Q: The target is a toxin from Gammaproteobacteria, possibly a single domain of it: MADFKLNKAAEEDLEHIYEYGIISFGLKQADDYYDGLIDHFHKLADNPYLWQTVDSIRAGYRRSIYTGESVYYRIDGETVEIMRILGSQDVTKEIE

The starting minibinder is: MKKEKIKNLKRKVQKYSLRLRFWIKRYKKSKDKKEKKEYKKYIIITFFKVVYYTILLLYEILKD

The predicted pose of the binder on its target:
């Protein structure tokens, strides 16, 4: 796997996380968190099978955890597709 | 060595492209003149980062 991509829902999730970070902690700390999260996506793309499947939630999805975020992804050929980036509270709401 | 450098440059372009999209969306969504000026500043900064890393990436690809 050489790369990752974000679907529309995951891009919106990332945007909400970044916006929350800016409002709560300021631009510098939000940028640092954003960079860390993007670095985590690159690590997923480098080793996509390292994390367990979560077929009980969605068939073919895998879950990785970065700090307080659950990163749901699937393997789409040579690309890792990030499907959602959810905090624990959001998982219940978004699954409904 | 070259493969790793190209990989890292692609990752920089991707990162700043996502960030640029965020600031453009905020700019388009805002109706407050002060907010739009601030967001435009971040658009300009981030755009130049995208351009910078894209030029570096193209140089590494083409220098062979």
């Amino acid at each position: 796997m050489a790369d990752f991509k974000l679907n529309k829902a995951a891009e919106e999730d990332l945007e909400h996380i970044y916006e929350y970070g800016i409002i709560s902690f300021g631009l510098k700390q939000a940028d640092d968190y954003y960079d860390g999260l993007i670095d985590h996506f690159h690590k997923l793309a480098d080793n996509p099978y390292l994390w367990q499947t979560v077929d009980s939630i969605r068939a073919g999805y895998r879950r990785s955890i970065y700090t307080g975020e659950s990163v749901y992804y699937r393997i789409d050929g040579e690309t890792v597709e990030i499907m959602r980036i959810l905090g624990s509270q959001d998982v219940t709401k978004e699954i409904e | 060595m070259k493969k790793e450098k190209i990989k890292n440059l692609k990752r920089k372009v991707q990162k700043y492209s996502l960030r640029l999209r965020f600031w453009i969306k905020r700019y388009k969504k805002s109706k407050d003149k002060k907010e739009k000026k601030e967001y435009k500043k971040y658009i300009i900064i981030t755009f130049f980062k995208v351009v910078y890393y894209t030029i570096l990436l193209l140089y590494e690809i083409l220098k062979d």

A: All structures and outcomes here are computed predictions, not experimental measurements.

Q: What does K7→H + R19→Y + R21→H do to the binder?

A: The predicted effect is strongly negative. In the parent, these first-helix residues form salt bridges: K7 with target D46, R19 with target D31 and D35, and R21 with target E11. The mutant has no reliable pose. Losing positive charge against an acidic surface is a plausible cause, though no single mutation can be blamed.

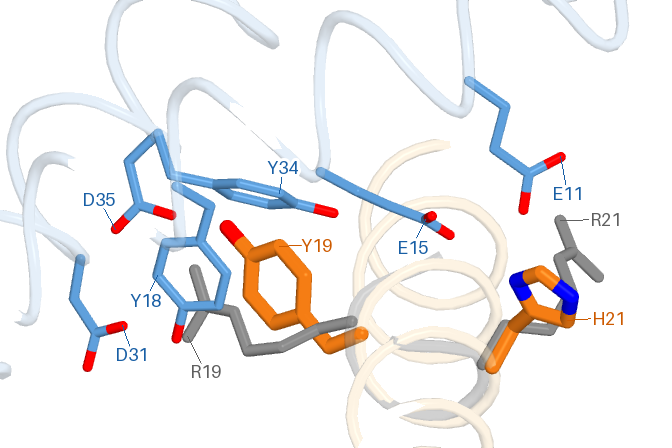
R19→Y and R21→H, with old side chains gray, new ones orange, and target residues, including E11, D31 and D35, blue. Only one of the repeated predictions is pictured each time, with dashes for its possible hydrogen bonds; the text follows the consensus of the predictions, so the two can differ.

Q: What about K29→N?

A: It scores about level with the parent, which is kept. Neither lysine nor asparagine at this first-helix position makes lasting contact with the target.

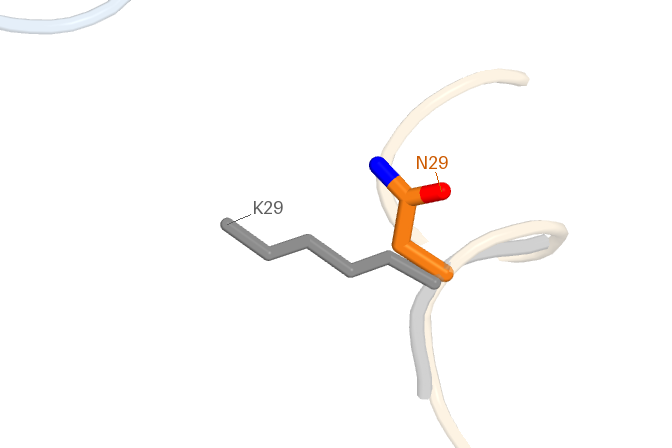
K29→N, with no target residue near enough to draw.

Q: And R26→K?

A: Predicted affinity is essentially unchanged, so the parent stays. Arginine lies against target E19 and forms a salt bridge with it. Lysine gives up the packing but keeps the bridge, suggesting that charge is enough here.

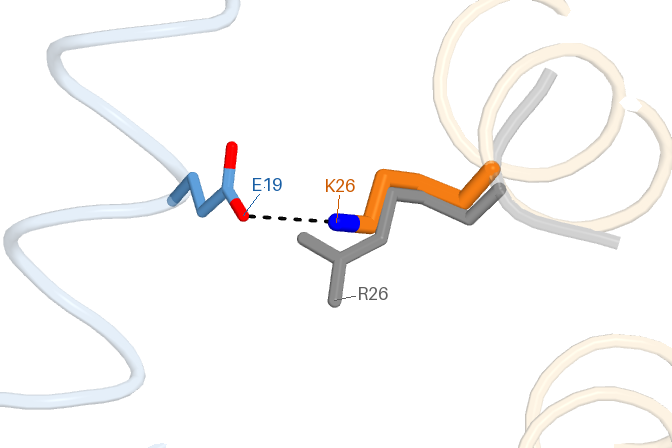
R26→K beside target E19.

Q: How does R19→D fare?

A: It brings a large predicted loss. Besides bridging to target D31 and D35, the parent's R19 rests against target Y34 and hydrogen-bonds to it through the binder backbone. Aspartate would put a negative charge beside those acids, probably repelling them, and the mutant cannot be placed with confidence.

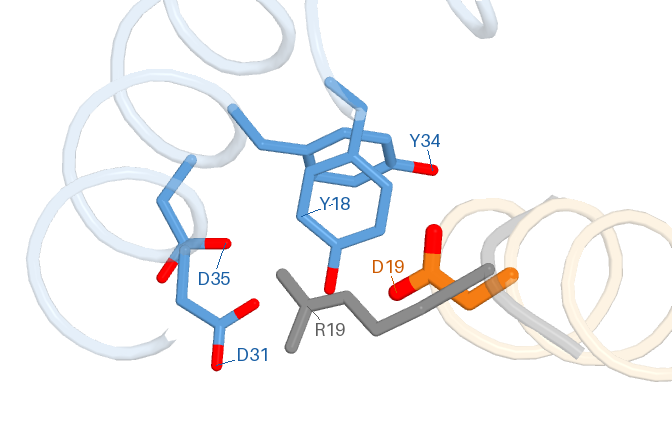
R19→D near target Y18, D31, Y34 and D35.

Q: What happens with R11→K?

A: The mutant scores below the parent. Both side chains reach from the first helix to target H42, but lysine loses arginine's salt bridge with target D46. Binder W23 also loses contact with target L27. Since the charge is the same, arginine's reach and shape may matter.

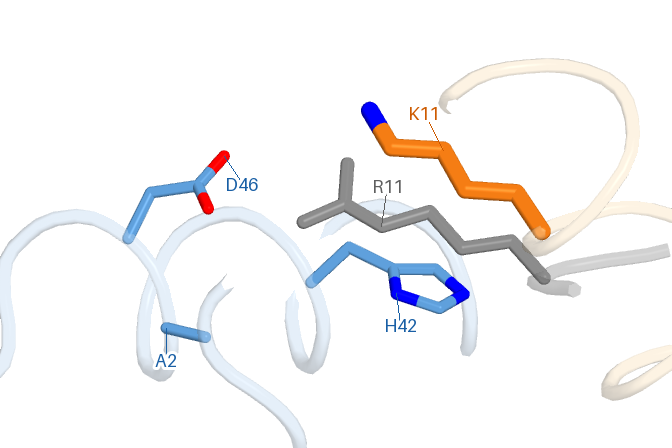
R11→K with target A2, H42 and D46.

Q: And R11→V + K15→E + R21→A?

A: Predicted affinity falls sharply. The original residues pair with target D46, D35 and E11, respectively. Valine and alanine cannot form such bridges, and glutamate at 15 would face an acid. No dependable pose emerges, and the mutations' effects cannot be separated.

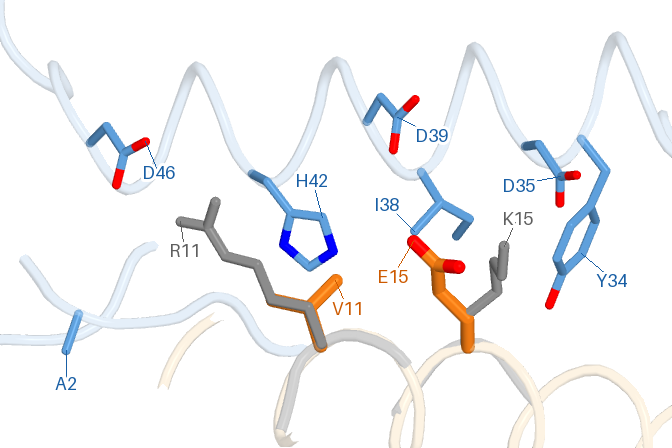
K15→E and R11→V near target D35, I38, H42 and D46.

Q: What does R19→V do?

A: It scores far below the parent, leaving the binder's placement uncertain. Valine adds no negative charge, so repulsion alone is unlikely to explain this position's sensitivity. Both valine and aspartate lack the long, positive side chain that reaches target D31 and D35.

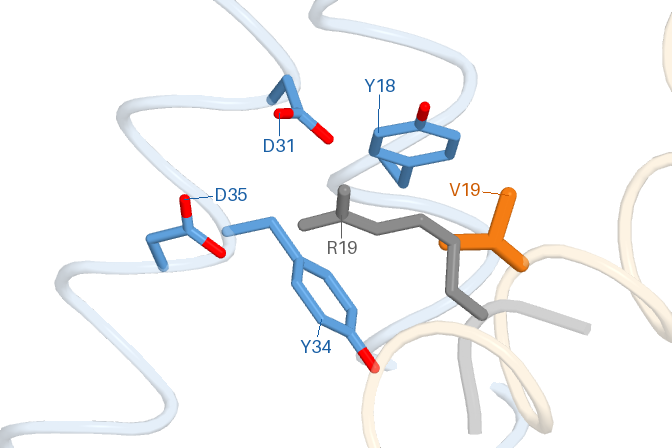
R19→V facing target Y18, D31, Y34 and D35.

Q: How about R11→G + K15→E + K25→D?

A: The predicted loss is large, and no convincing complex forms. The parent's K25 bridges to target E11 and E15, so acids at binder positions 15 and 25 probably turn attraction into repulsion. Glycine removes the side chain that meets target H42 and D46, and may also loosen the helix.

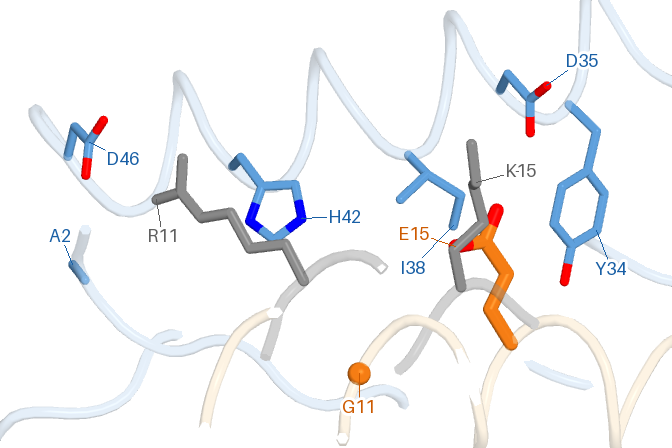
K15→E and R11→G with target D35, I38, H42 and D46.

Q: What comes of K15→L?

A: Predicted affinity rises, and this mutant becomes the parent. Leucine gives up the salt bridge with target D35, but still sits against target D35 and I38 and now also touches target Y34. Nearby, binder R19 gains packing against target D31. This partly nonpolar patch seems to reward a hydrophobic side chain more than a charge pair.

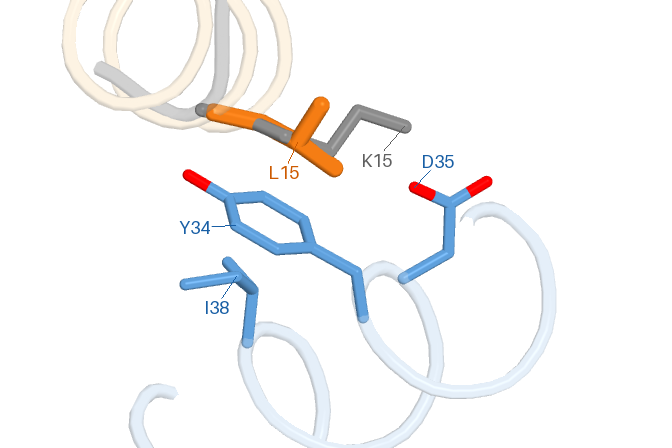
K15→L among target Y34, D35 and I38.

Q: And R21→G + R26→K + K34→E?

A: The predicted effect is roughly neutral, and none is kept. Glycine loses the bridge to target E11, K26 still pairs with target E19, and position 34, on the binder's second helix, stays out of the interface. The R21 bridge appears dispensable in this setting.

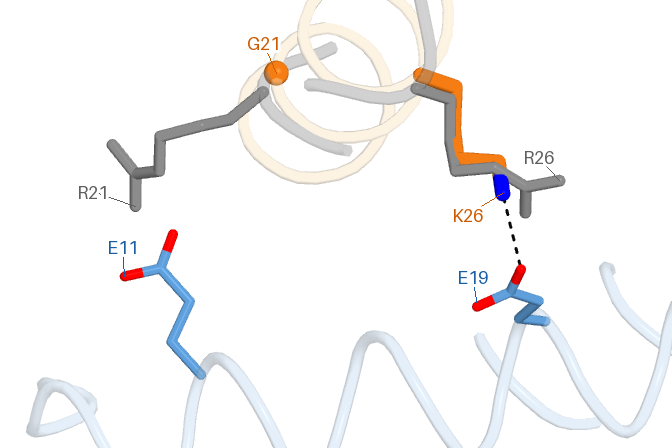
R26→K and R21→G with target E19 and E11.

Q: What about R19→W + W23→I + R26→Q?

A: This mutant scores far below the parent. Tryptophan at 19 still touches target Y18, D31 and Y34 but forms no salt bridges. The smaller I23 keeps target Y18 while losing target I22 and L27, and Q26 replaces the bridge to target E19 with a hydrogen bond. The binder shifts, losing the contacts of K7 with target D46 and Q14 with target F4. New packing around target M1 and F4 apparently cannot compensate.

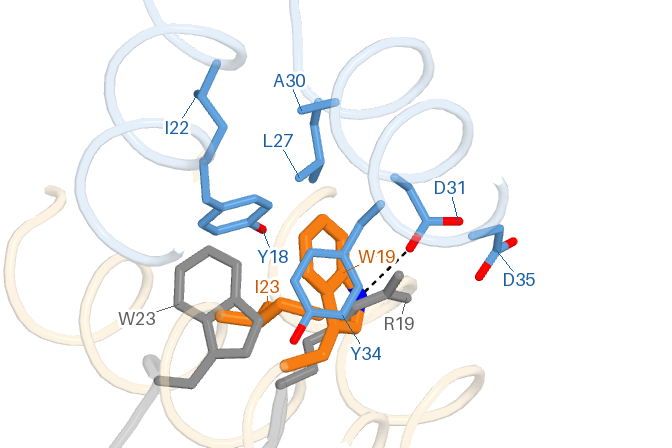
R19→W and W23→I near target Y18, I22, L27, D31 and Y34.

Q: How does R21→K + F22→L + Y42→Q compare?

A: Predicted affinity falls steeply, with no trustworthy pose. The parent's F22 nestles against target E15, Y18, E19 and I22, while its Y42 reaches from the second helix to target L27. Removing these rings plausibly costs packing, though R21→K may also contribute.

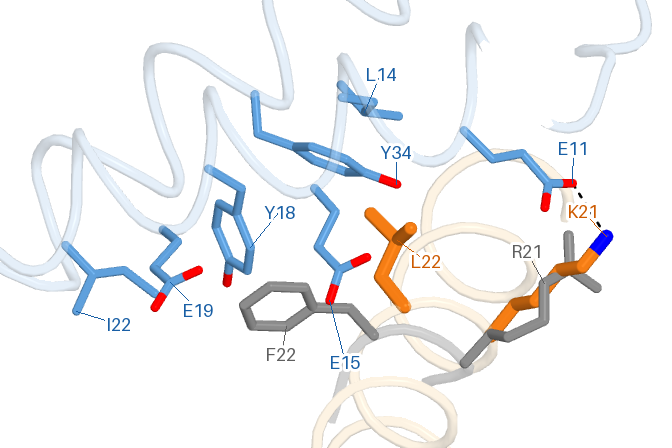
F22→L and R21→K near target E11, E15, Y18, E19 and I22.

Q: What does Q14→K do?

A: It scores about the same as the parent and is not kept. Like glutamine, lysine lies against target F4 and hydrogen-bonds to its backbone. It adds a salt bridge with target D3, without a clear predicted benefit.

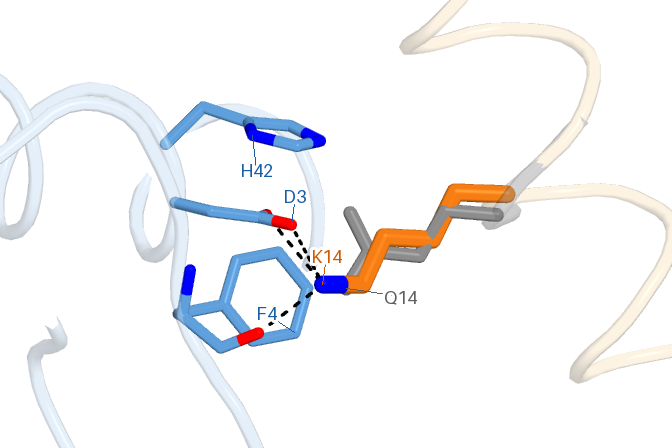
Q14→K beside target D3, F4 and H42.

Q: And R11→N + Q14→V + R21→M?

A: The predicted effect is strongly negative. The new side chains cannot reproduce the bridges to target D46 and E11 or the hydrogen bond to the backbone of target F4. Those combined losses may explain why the pose is unresolved.

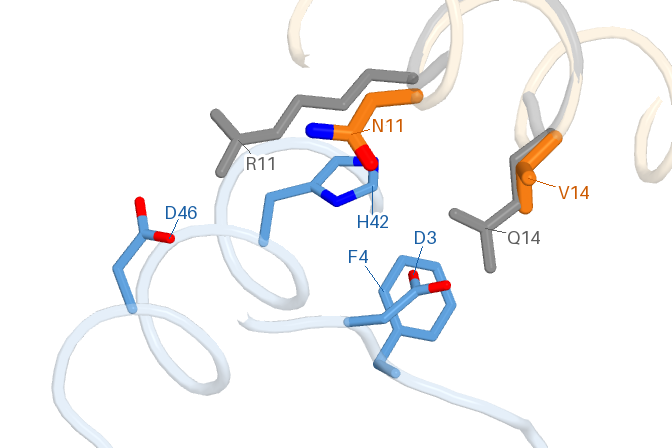
R11→N and Q14→V with target D3, F4, H42 and D46.

Q: What happens with R11→Y + L18→M + W23→Q?

A: Predicted affinity holds about steady, and the parent remains. In a shifted pose, Y11 lacks the bridge to target D46 but touches target M1, D3, F4 and H42 and hydrogen-bonds to the backbone of target A2, D3 and F4. M18 trades target F4 and L6 for E11. Q23 loses target I22 and L27 but hydrogen-bonds to target Y18 and D31. Binder K7 and Q14 also lose their old partners, so gains and losses seem to cancel.

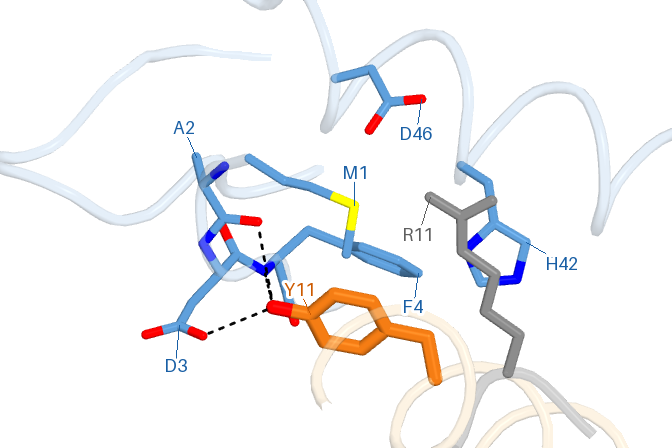
R11→Y among target M1, A2, D3, F4, H42 and D46.

Q: How about R21→G + K49→I + D64→N?

A: There is a large predicted loss, and the binder's position becomes uncertain. Of the replaced residues, only R21 has a steady partner, target E11, yet R21→G is tolerated in an earlier combination. The contacts do not explain this result.

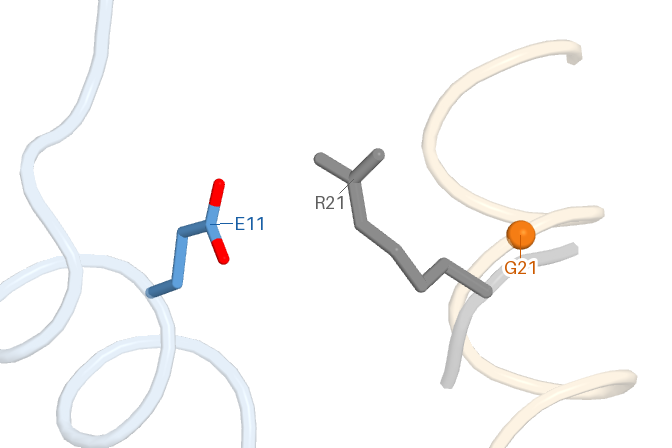
R21→G beside target E11.

Q: And R19→N + F22→L + W23→M?

A: The mutant scores far below the parent and has no reliable pose. It removes the charge facing target D31 and D35, along with the rings covering target Y18 and I22. The single mutants at 19 suggest that losing arginine could be enough, so the rings' share is unknown.

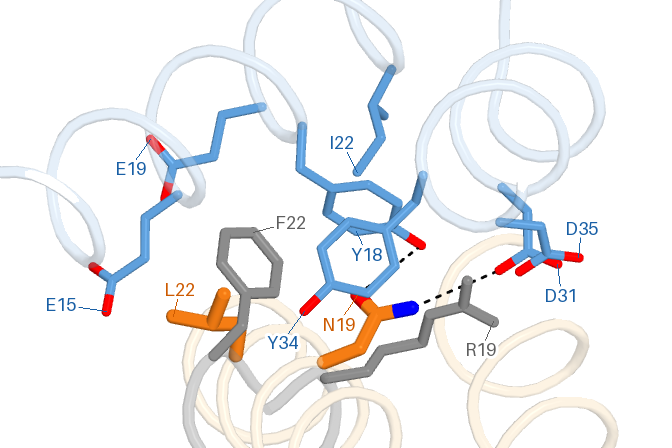
R19→N and F22→L near target Y18, I22, D31, Y34 and D35.

Q: What does M1→S + Q14→K + R26→K do?

A: It gives a large predicted gain and becomes the parent. K14 adds the bridge to target D3 while holding target F4, and K26 keeps the bridge to target E19. Binder position 1 has no steady contact either way, and binder K7 loses its bridge to target D46. Q14→K and R26→K are each neutral alone, the latter in the starting design, so the contacts leave the size of the gain unexplained.

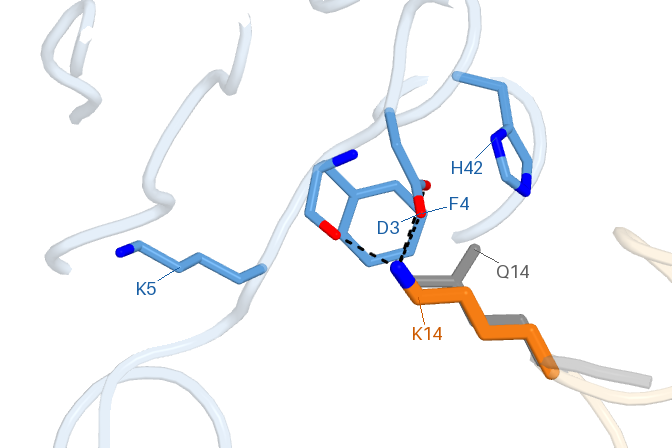
Q14→K with target D3, F4, K5 and H42.

Q: What about K10→R + E35→L + I43→T?

A: The predicted effect is positive, and all three are kept. The parent's K10 touches target M1, whereas R10 has no lasting partner. Binder positions 35 and 43, on the second helix, have none before or after. The effect may be indirect, since no new contact accounts for it.

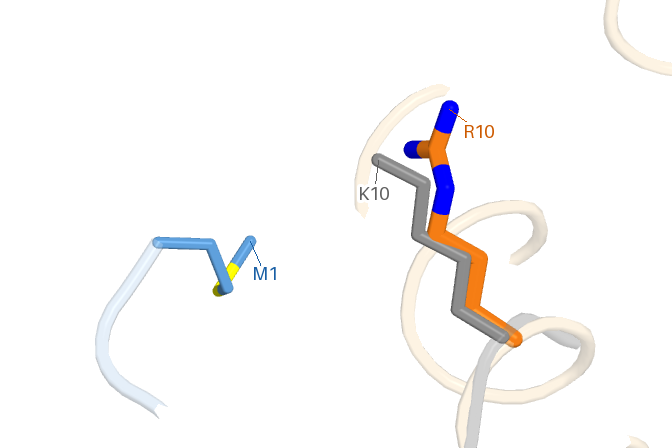
K10→R near target M1.

Q: Which design comes out best overall?

A: That last mutant, which scores far above the start and has a confidently predicted interface. It carries M1→S + K10→R + Q14→K + K15→L + R26→K + E35→L + I43→T, giving: SKKEKIKNLRRKVKLYSLRLRFWIKKYKKSKDKKLKKEYKKYTIITFFKVVYYTILLLYEILKD

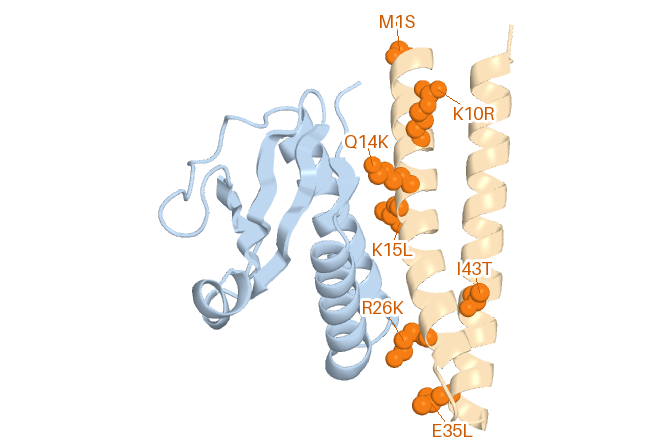
The final complex, with the target pale blue, the binder pale orange, and side chains that differ from the start as orange spheres.

Q: What does this target want from a binder?

A: The predictions favor a helix that offers positive side chains to the target's acids and hydrophobic ones to the patches between them. The strongest case is for arginine at binder position 19, facing target D31 and D35. At 11, arginine suits target D46 better than lysine does, although tyrosine is tolerated in one combination. Lysines at 14, 25 and 26 pair with target D3, E11/E15 and E19, while the bridge from binder R21 can sometimes be spared.

For packing, they favor leucine over lysine at 15, against target Y34 and I38. The best design also keeps L18 against target F4 and L6, and the aromatics F22, W23 and Y42 over the target's Y18, I22 and L27 patch, though none of these is tested alone. The predictions argue against replacing binder R19, placing acids opposite the target's acids, or stripping several salt bridges or aromatic rings at once.